Biochemist: The site on this DUF7768 domain-containing protein from Eubacteriales is helical, with arginines and glutamates set among isoleucines and alanines. How can a nanobody cover the greasy parts while satisfying the charges?

The target is: MRCVYVCSPLRGDLIGNMEKAREYCRDIVKKYPGTIPFAPHIYCTQFLNDDIPEEREMGIHIGNKILQSWCDELWVFGVRSIQDASAGMREEIAIARENSIPVKMGEDMLKR

The starting nanobody is: EVQLVESGGGLVQAGGSLRLSCVASGIDISTDYMAWYRQPPGNERDWVATIGGGTTRYADSVKGRFTVSRDNAKNTLYLQMNSLEPEDTATYYCWDLDDDIWGQGTLVTVSS

Backbone model:
């Protein structure tokens, strides 16, 4: 079983970006049935309000813990390159690399 | 042309100190996630320290002894290494996470 952290935009269009994260997860499980996607944007928002700064920090912490302790890879979605990624996405990518977790472009993985 | 060039490596006795520099040209690193990695002889590249997003992080093996910093006016990343141990012997690399660019490395040898 492979576990994949879904790294994608959230700010600027909360509802739209959450829906995109759901679509990424759906596409992953359909193309790679042995893969478990984890998307913090659709998990943490079930019980935390991202508009409340303290709850946003709690969600970031939960996501980082799951990335560090459970995920095998991090897949980047919704940007053309890491240079275009948001500050939050770049933080997640940095943490993955610090922990020797491979970082891949998610759309490229789905096109295979 | 875009380059990262490390310098400041050399031979030092255990307990000594050394400051490494990584000078960037062709890119502005002032807001980038930047990291130091090291590759001990015959081993894989290991994460050492990261600076970005207004914070710094360190591998447990160097915490309290090493300090990462940058000087934006000089477009330069630093690694201050204190209380050096023979196990710190490695080629040290800087990495610009946002641009995915590695330097060529500078060798640090710590003699007992």
């Amino acid at each position: 079983m492979r576990c994949v952290y879904v790294c994608s935009p959230l700010r600027g269009d909360l509802i739209g970006n959450m829906e995109k994260a759901r679509e990424y997860c759906r596409d992953i499980v359909k193309k790679y049935p042995g893969t478990i996607p984890f998307a913090p944007h659709i998990y943490c928002t079930q019980f935390l309000n991202d508009d409340i700064p303290e709850e946003r920090e709690m969600g970031i912490h939960i996501g980082n813990k799951i990335l560090q302790s459970w995920c095998d890879e991090l897949w980047v979605f919704g940007v053309r390159s890491i240079q275009d990624a948001s500050a939050g996405m770049r933080e997640e990518i940095a943490i993955a690399r610090e922990n020797s977790i491979p970082v891949k472009m998610g759309e490229d993985m789905l096109k295979r | 042309e875009v380059q990262l060039v490390e310098s400041g490596g050399g031979l030092v006795q255990a307990g000594g100190s050394l400051r490494l520099s990584c000078v960037a040209s062709g890119i502005d690193i002032s807001t980038d996630y930047m990291a130091w990695y090291r590759q001990p002889p015959g081993n894989e590249r290991d994460w050492v320290a990261t600076i970005g997003g207004g914070t710094t992080r360190y591998a447990d093996s160097v915490k309290g002894r090493f300090t990462v910093s940058r000087d934006n006016a000089k477009n330069t990343l630093y690694l201050q290494m204190n209380s050096l141990e023979p196990e710190d012997t490695a080629t040290y690399y800087c990495w610009d996470l946002d641009d995915d660019i590695w330097g060529q490395g500078t060798l640090v040898t710590v003699s007992s």

Structural biologist: All structures and binding effects here are computed, so they may be mistaken. Numbering runs sequentially along each chain, without an antibody scheme. Initially, the binder's CDR1 lies against target R90, E91 and A94, its CDR2 meets E91 and E98, its framework reaches R97 and E98, and its CDR3 spans Q83 to R97. Each mutant is compared with the parent, the best design so far.

Biochemist: What does D100E do in the binder's CDR3?

Structural biologist: It gives a better predicted binder and becomes the parent. Aspartate only grazes target R97, whereas glutamate, one carbon longer, rests against target I82. Binder L97 also shifts from R97 to I82, so covering that isoleucine may help.

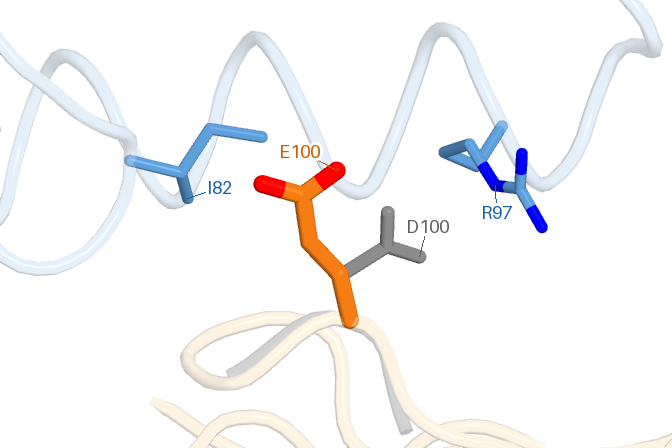
D100E beside target I82 and R97, with the old side chain gray, the new one orange and target residues blue. The close-ups each come from a single predicted structure, whose polar contacts are dashed; only those that persist from model to model count as bonds in the text.

Biochemist: And T50N, in CDR2?

Structural biologist: It is predicted to be strongly deleterious. Threonine hydrogen-bonds to target E98, and the mutant cannot be placed reliably. Asparagine can also donate hydrogen bonds, but perhaps with unsuitable geometry.

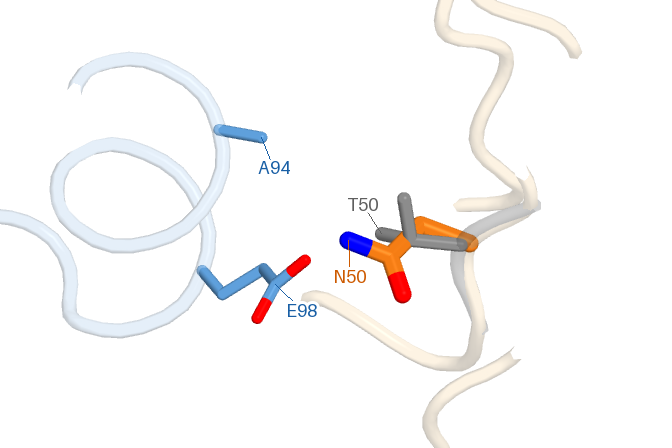
T50N overlaid on the parent's pose, near target A94 and E98.

Biochemist: What about L97M/D98I in CDR3?

Structural biologist: The pair is superior by the score and is carried forward. Binder I98 gives up aspartate's salt bridge to target R90 but lies against I82, Q83 and R90. Binder M97 leaves I82 and I93, keeps A94, and gains packing and a backbone hydrogen bond with target R97, where binder E100 now settles too. Nonpolar contact may repay the lost charge pair, though neither substitution is isolated.

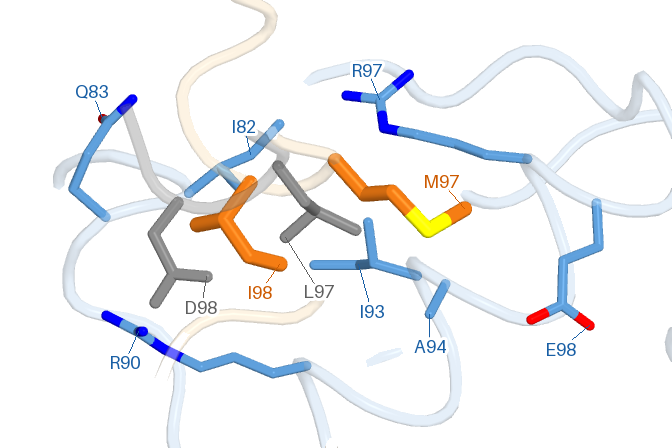
L97M/D98I with target I82, Q83, R90, I93, A94 and R97.

Biochemist: How does I98Y/E100N fare in that loop?

Structural biologist: It is a much poorer predicted binder. Tyrosine gains a backbone hydrogen bond to target Q83 but leaves I82. Asparagine reduces glutamate's salt bridge with target R97 to a hydrogen bond, and binder M97 moves from R97 to I93. A looser hold on that arginine may contribute.

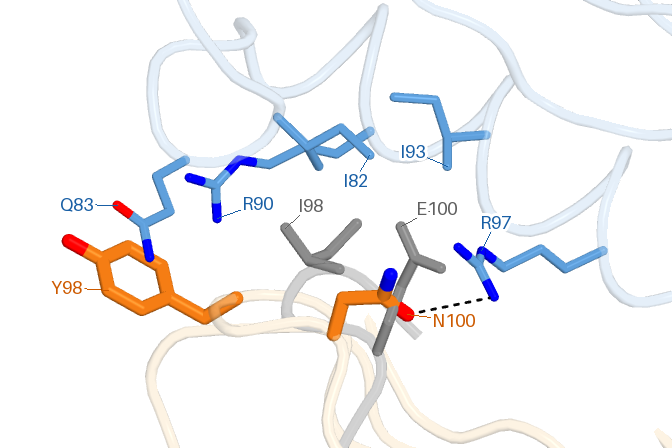
I98Y/E100N with target I82, Q83, R90, I93 and R97.

Biochemist: And Y33S/I98D, spanning CDR1 and CDR3?

Structural biologist: This mutant is far inferior by the score, with no dependable pose. The parent's Y33 covers target R90, E91 and A94 and hydrogen-bonds to E91. Both replacements remove nonpolar surface, which might be the cost.

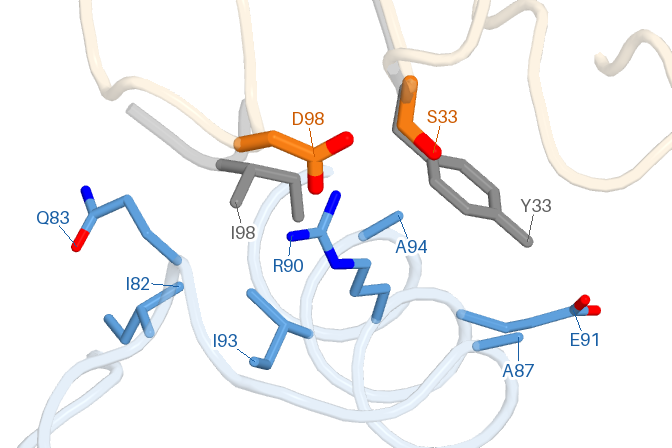
Y33S/I98D overlaid on the parent's pose, near target I82, Q83, R90, E91 and A94.

Biochemist: What happens with Y33L/M97F?

Structural biologist: The combination is predicted to be highly deleterious, and its placement is uncertain. Both originals touch target A94. Both replacements are hydrophobic, so greasiness alone seems insufficient around that small residue.

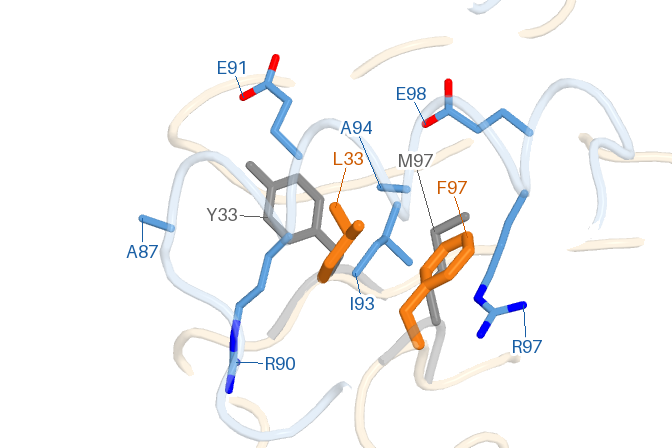
Y33L/M97F overlaid on the parent's pose, near target R90, E91, A94 and R97.

Biochemist: And Y33F alone?

Structural biologist: It is a poorer predicted binder. The ring still covers target R90, E91 and A94, but the hydrogen bond to E91 disappears with the hydroxyl. That suggests the carboxylate benefits from a polar partner.

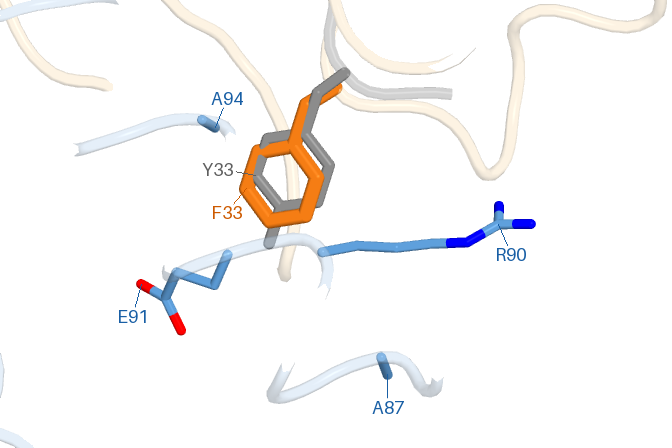
Y33F with target R90, E91 and A94.

Biochemist: What about the isomer swap I98L?

Structural biologist: Leucine is inferior by the score. It keeps target R90 and gains a backbone hydrogen bond to Q83, but loses isoleucine's packing with I82 and Q83, while binder M97 picks up I93. Moving the branch point apparently changes the fit.

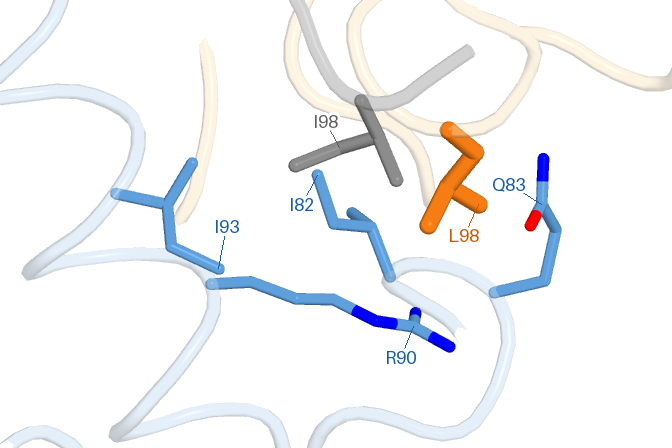
I98L with target I82, Q83, R90 and I93.

Biochemist: How about R57V/D99S, in CDR2 and CDR3?

Structural biologist: That makes a far poorer predicted binder, without a trustworthy pose. Binder R57 forms salt bridges with target E91 and E98, which valine cannot do, and D99 hydrogen-bonds to target Q83. I suspect the lost positive charge, but the pair cannot settle it.

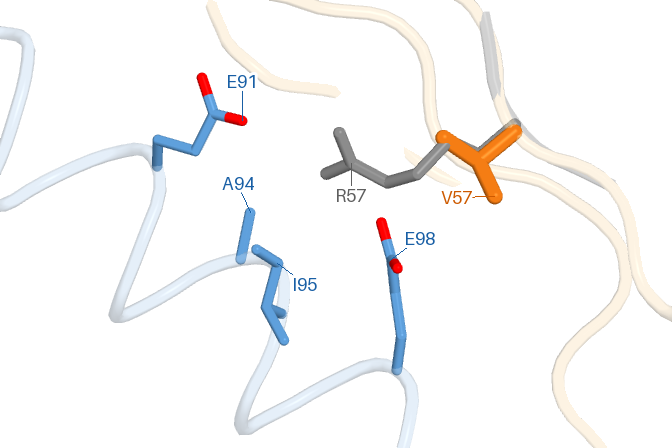
R57V overlaid on the parent's pose, near target E91 and E98.

Biochemist: And T50G/W95Y, in the same two loops?

Structural biologist: It is markedly inferior by the score. Glycine loses threonine's bond to target E98, and tyrosine only brushes target R97, against which tryptophan lies. Binder Y33 and R57 also lose their bonds to E91, suggesting that the disturbance spreads.

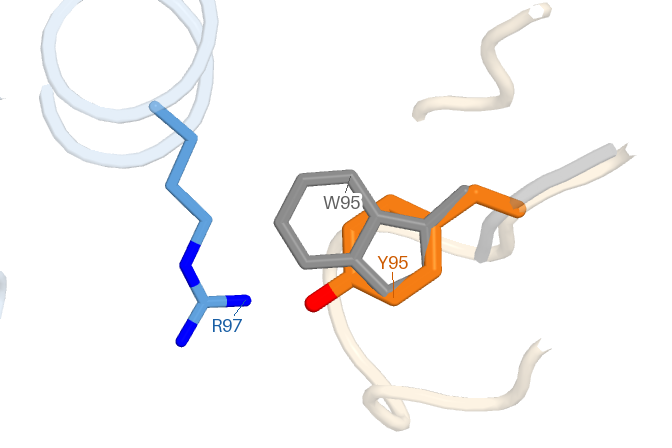
W95Y beside target R97.

Biochemist: What does T31E do in CDR1?

Structural biologist: It is predicted to be neutral, so the parent stays. Neither side chain touches the target consistently, leaving the added charge no evident partner.

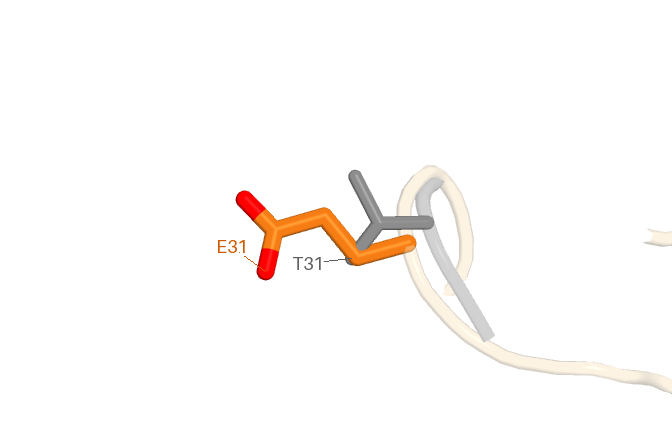
T31E, with no target residue close enough to draw.

Biochemist: And Y33P?

Structural biologist: Proline is about level by the score and is not kept. It retains target R90 and A94 but loses E91. New backbone hydrogen bonds, from binder T31 to R90 and binder G53 to E91, may compensate, which would explain why it fares better than phenylalanine.

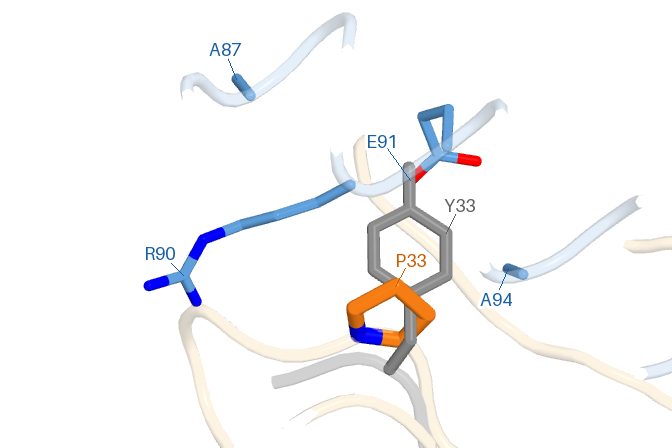
Y33P with target R90, E91 and A94.

Biochemist: What about Y33V/E100D?

Structural biologist: The prediction is strongly deleterious, with no convincing pose. Valine lacks the ring and hydroxyl that meet target E91, and aspartate shortens the reach toward target R97. Either could matter.

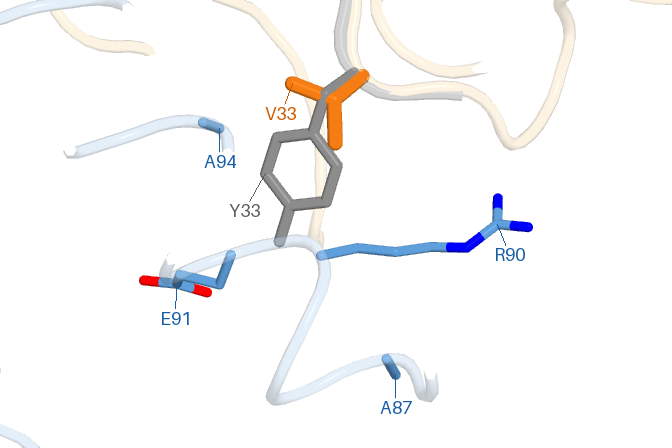
Y33V overlaid on the parent's pose, near target R90, E91 and A94.

Biochemist: And the charge reversal D99R in CDR3?

Structural biologist: It is an equally good predicted binder, roughly, and the parent stands. Aspartate's hydrogen bond to target Q83 gives way to a glancing touch, so that bond and the negative charge both look dispensable.

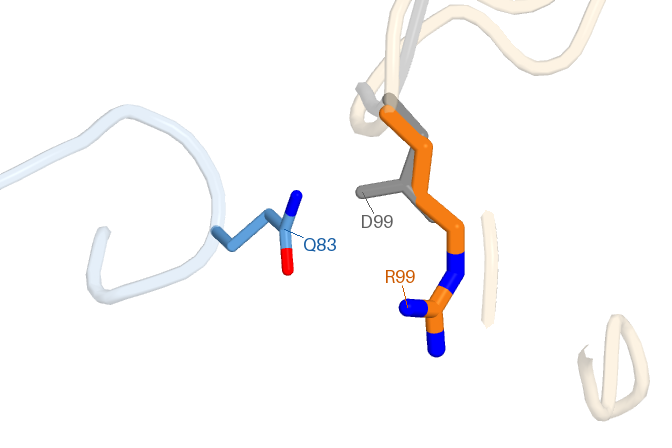
D99R beside target Q83.

Biochemist: How does Y33W/M97I fare?

Structural biologist: It is much inferior by the score. Isoleucine preserves methionine's contacts, tryptophan preserves tyrosine's packing, and binder I98 gains target I93. However, target E91 loses both its hydrogen bond from position 33 and its salt bridge with binder R57, a plausible penalty.

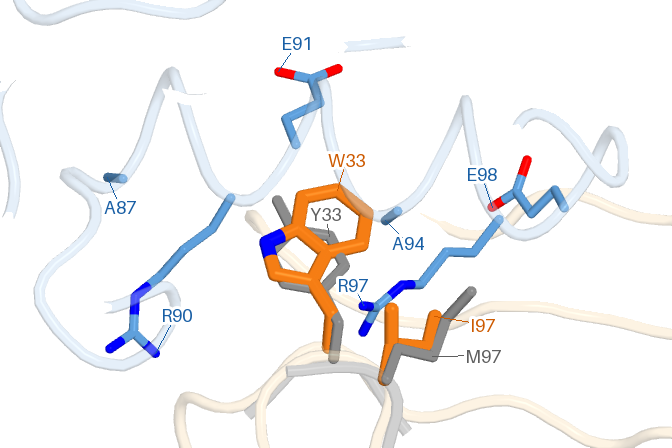
Y33W/M97I with target R90, E91, A94 and R97.

Biochemist: And Y33N/I98N?

Structural biologist: This is a considerably poorer predicted binder, with no reliable placement. Small amides probably struggle to replace the parent's packing across target I82, Q83, R90, E91 and A94, though their separate effects are unknown.

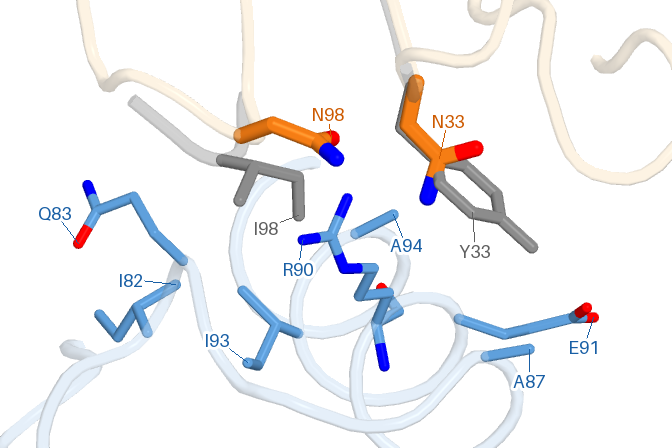
Y33N/I98N overlaid on the parent's pose, near target I82, Q83, R90, E91 and A94.

Biochemist: What about Y33F/I98V?

Structural biologist: Together they are predicted to be severely deleterious. Phenylalanine again lacks the bond to target E91, while valine keeps Q83 but loses I82 and R90. Since Y33F alone costs less, valine appears to add to the damage.

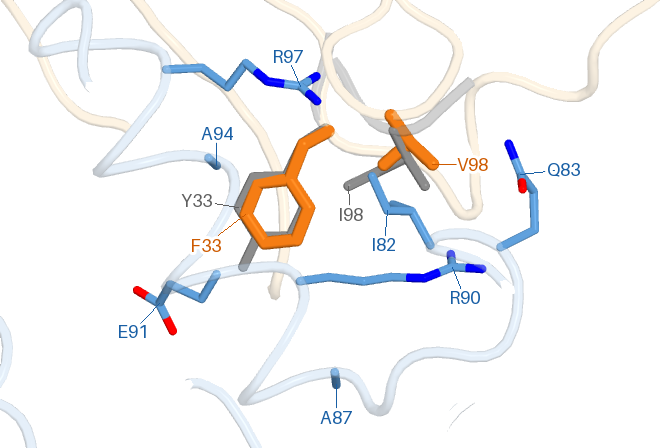
Y33F/I98V with target I82, Q83, R90, E91 and A94.

Biochemist: And Y33W/D99N?

Structural biologist: The mutant is inferior by the score. Tryptophan keeps the packing without bonding to target E91, and asparagine hardly reaches target Q83. Because D99R gives up the Q83 bond harmlessly, tryptophan is the likelier cause.

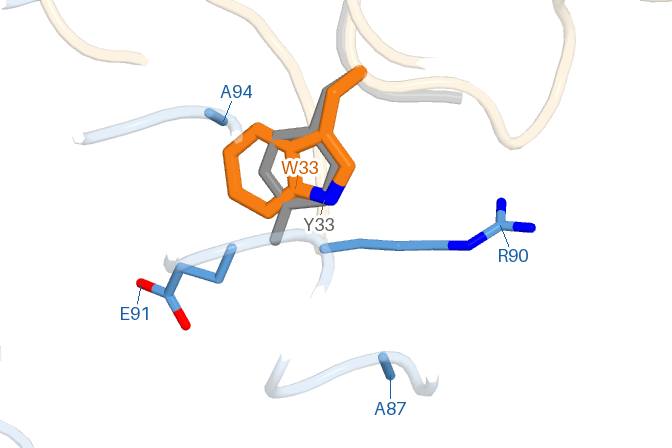
Y33W with target R90, E91 and A94.

Biochemist: What does I98S/D99F do?

Structural biologist: It is predicted to be beneficial and becomes the parent. Serine leaves target I82, keeps Q83 and hydrogen-bonds to R90, while phenylalanine packs against Q83 in place of aspartate's bond. Binder M97 and E100 give up their packing on target R97, and M97 loses its backbone bond there but spreads over I82, R90 and I93. The smaller neighbor may give methionine room, although credit belongs to the pair.

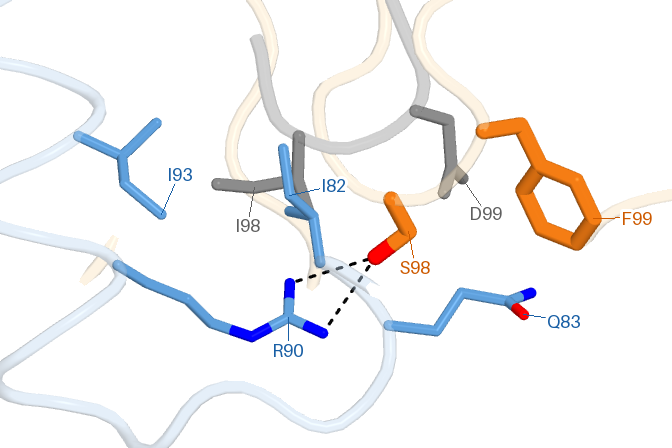
I98S/D99F with target I82, Q83, R90 and I93.

Biochemist: Which design is best overall?

Structural biologist: That one, carrying L97M/D98S/D99F/D100E relative to the start. It is a far better predicted binder than the original, with a confidently modelled interface.

Its sequence is: EVQLVESGGGLVQAGGSLRLSCVASGIDISTDYMAWYRQPPGNERDWVATIGGGTTRYADSVKGRFTVSRDNAKNTLYLQMNSLEPEDTATYYCWDMSFEIWGQGTLVTVSS

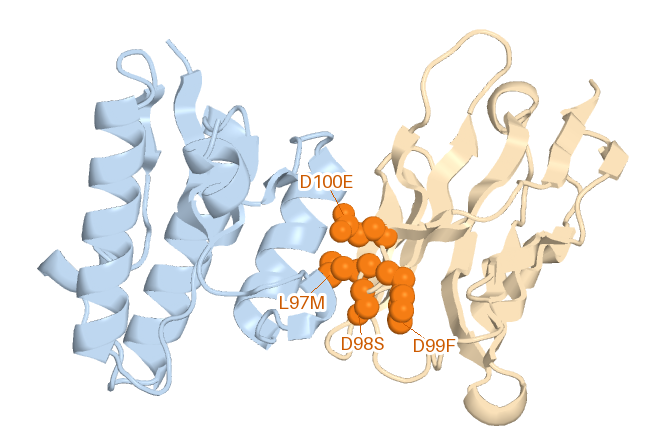
The final complex, with the target pale blue, the binder pale orange and side chains that differ from the start as orange spheres.

Biochemist: So what does this target want from a binder?

Structural biologist: The predictions favor polar partners for the target's glutamates: Y33 packing and bonding at E91, T50 bonding to E98, and R57 pairing with both. Binder W47 rests against E98, Y37 and W95 meet target R97, and D32 pairs with R90, although W47, Y37 and D32 are never varied.

In CDR3, they favor flexible, nonpolar M97 over target I82, R90, I93 and A94, together with small, polar S98 at R90, aromatic F99 at Q83 and the longer acid E100 at I82. Binder positions 31 and 99 appear tolerant of charge changes. The predictions argue against replacing T50, against combinations that remove R57 or W95, and against leaving target E91 without its polar partners, even when the packing survives.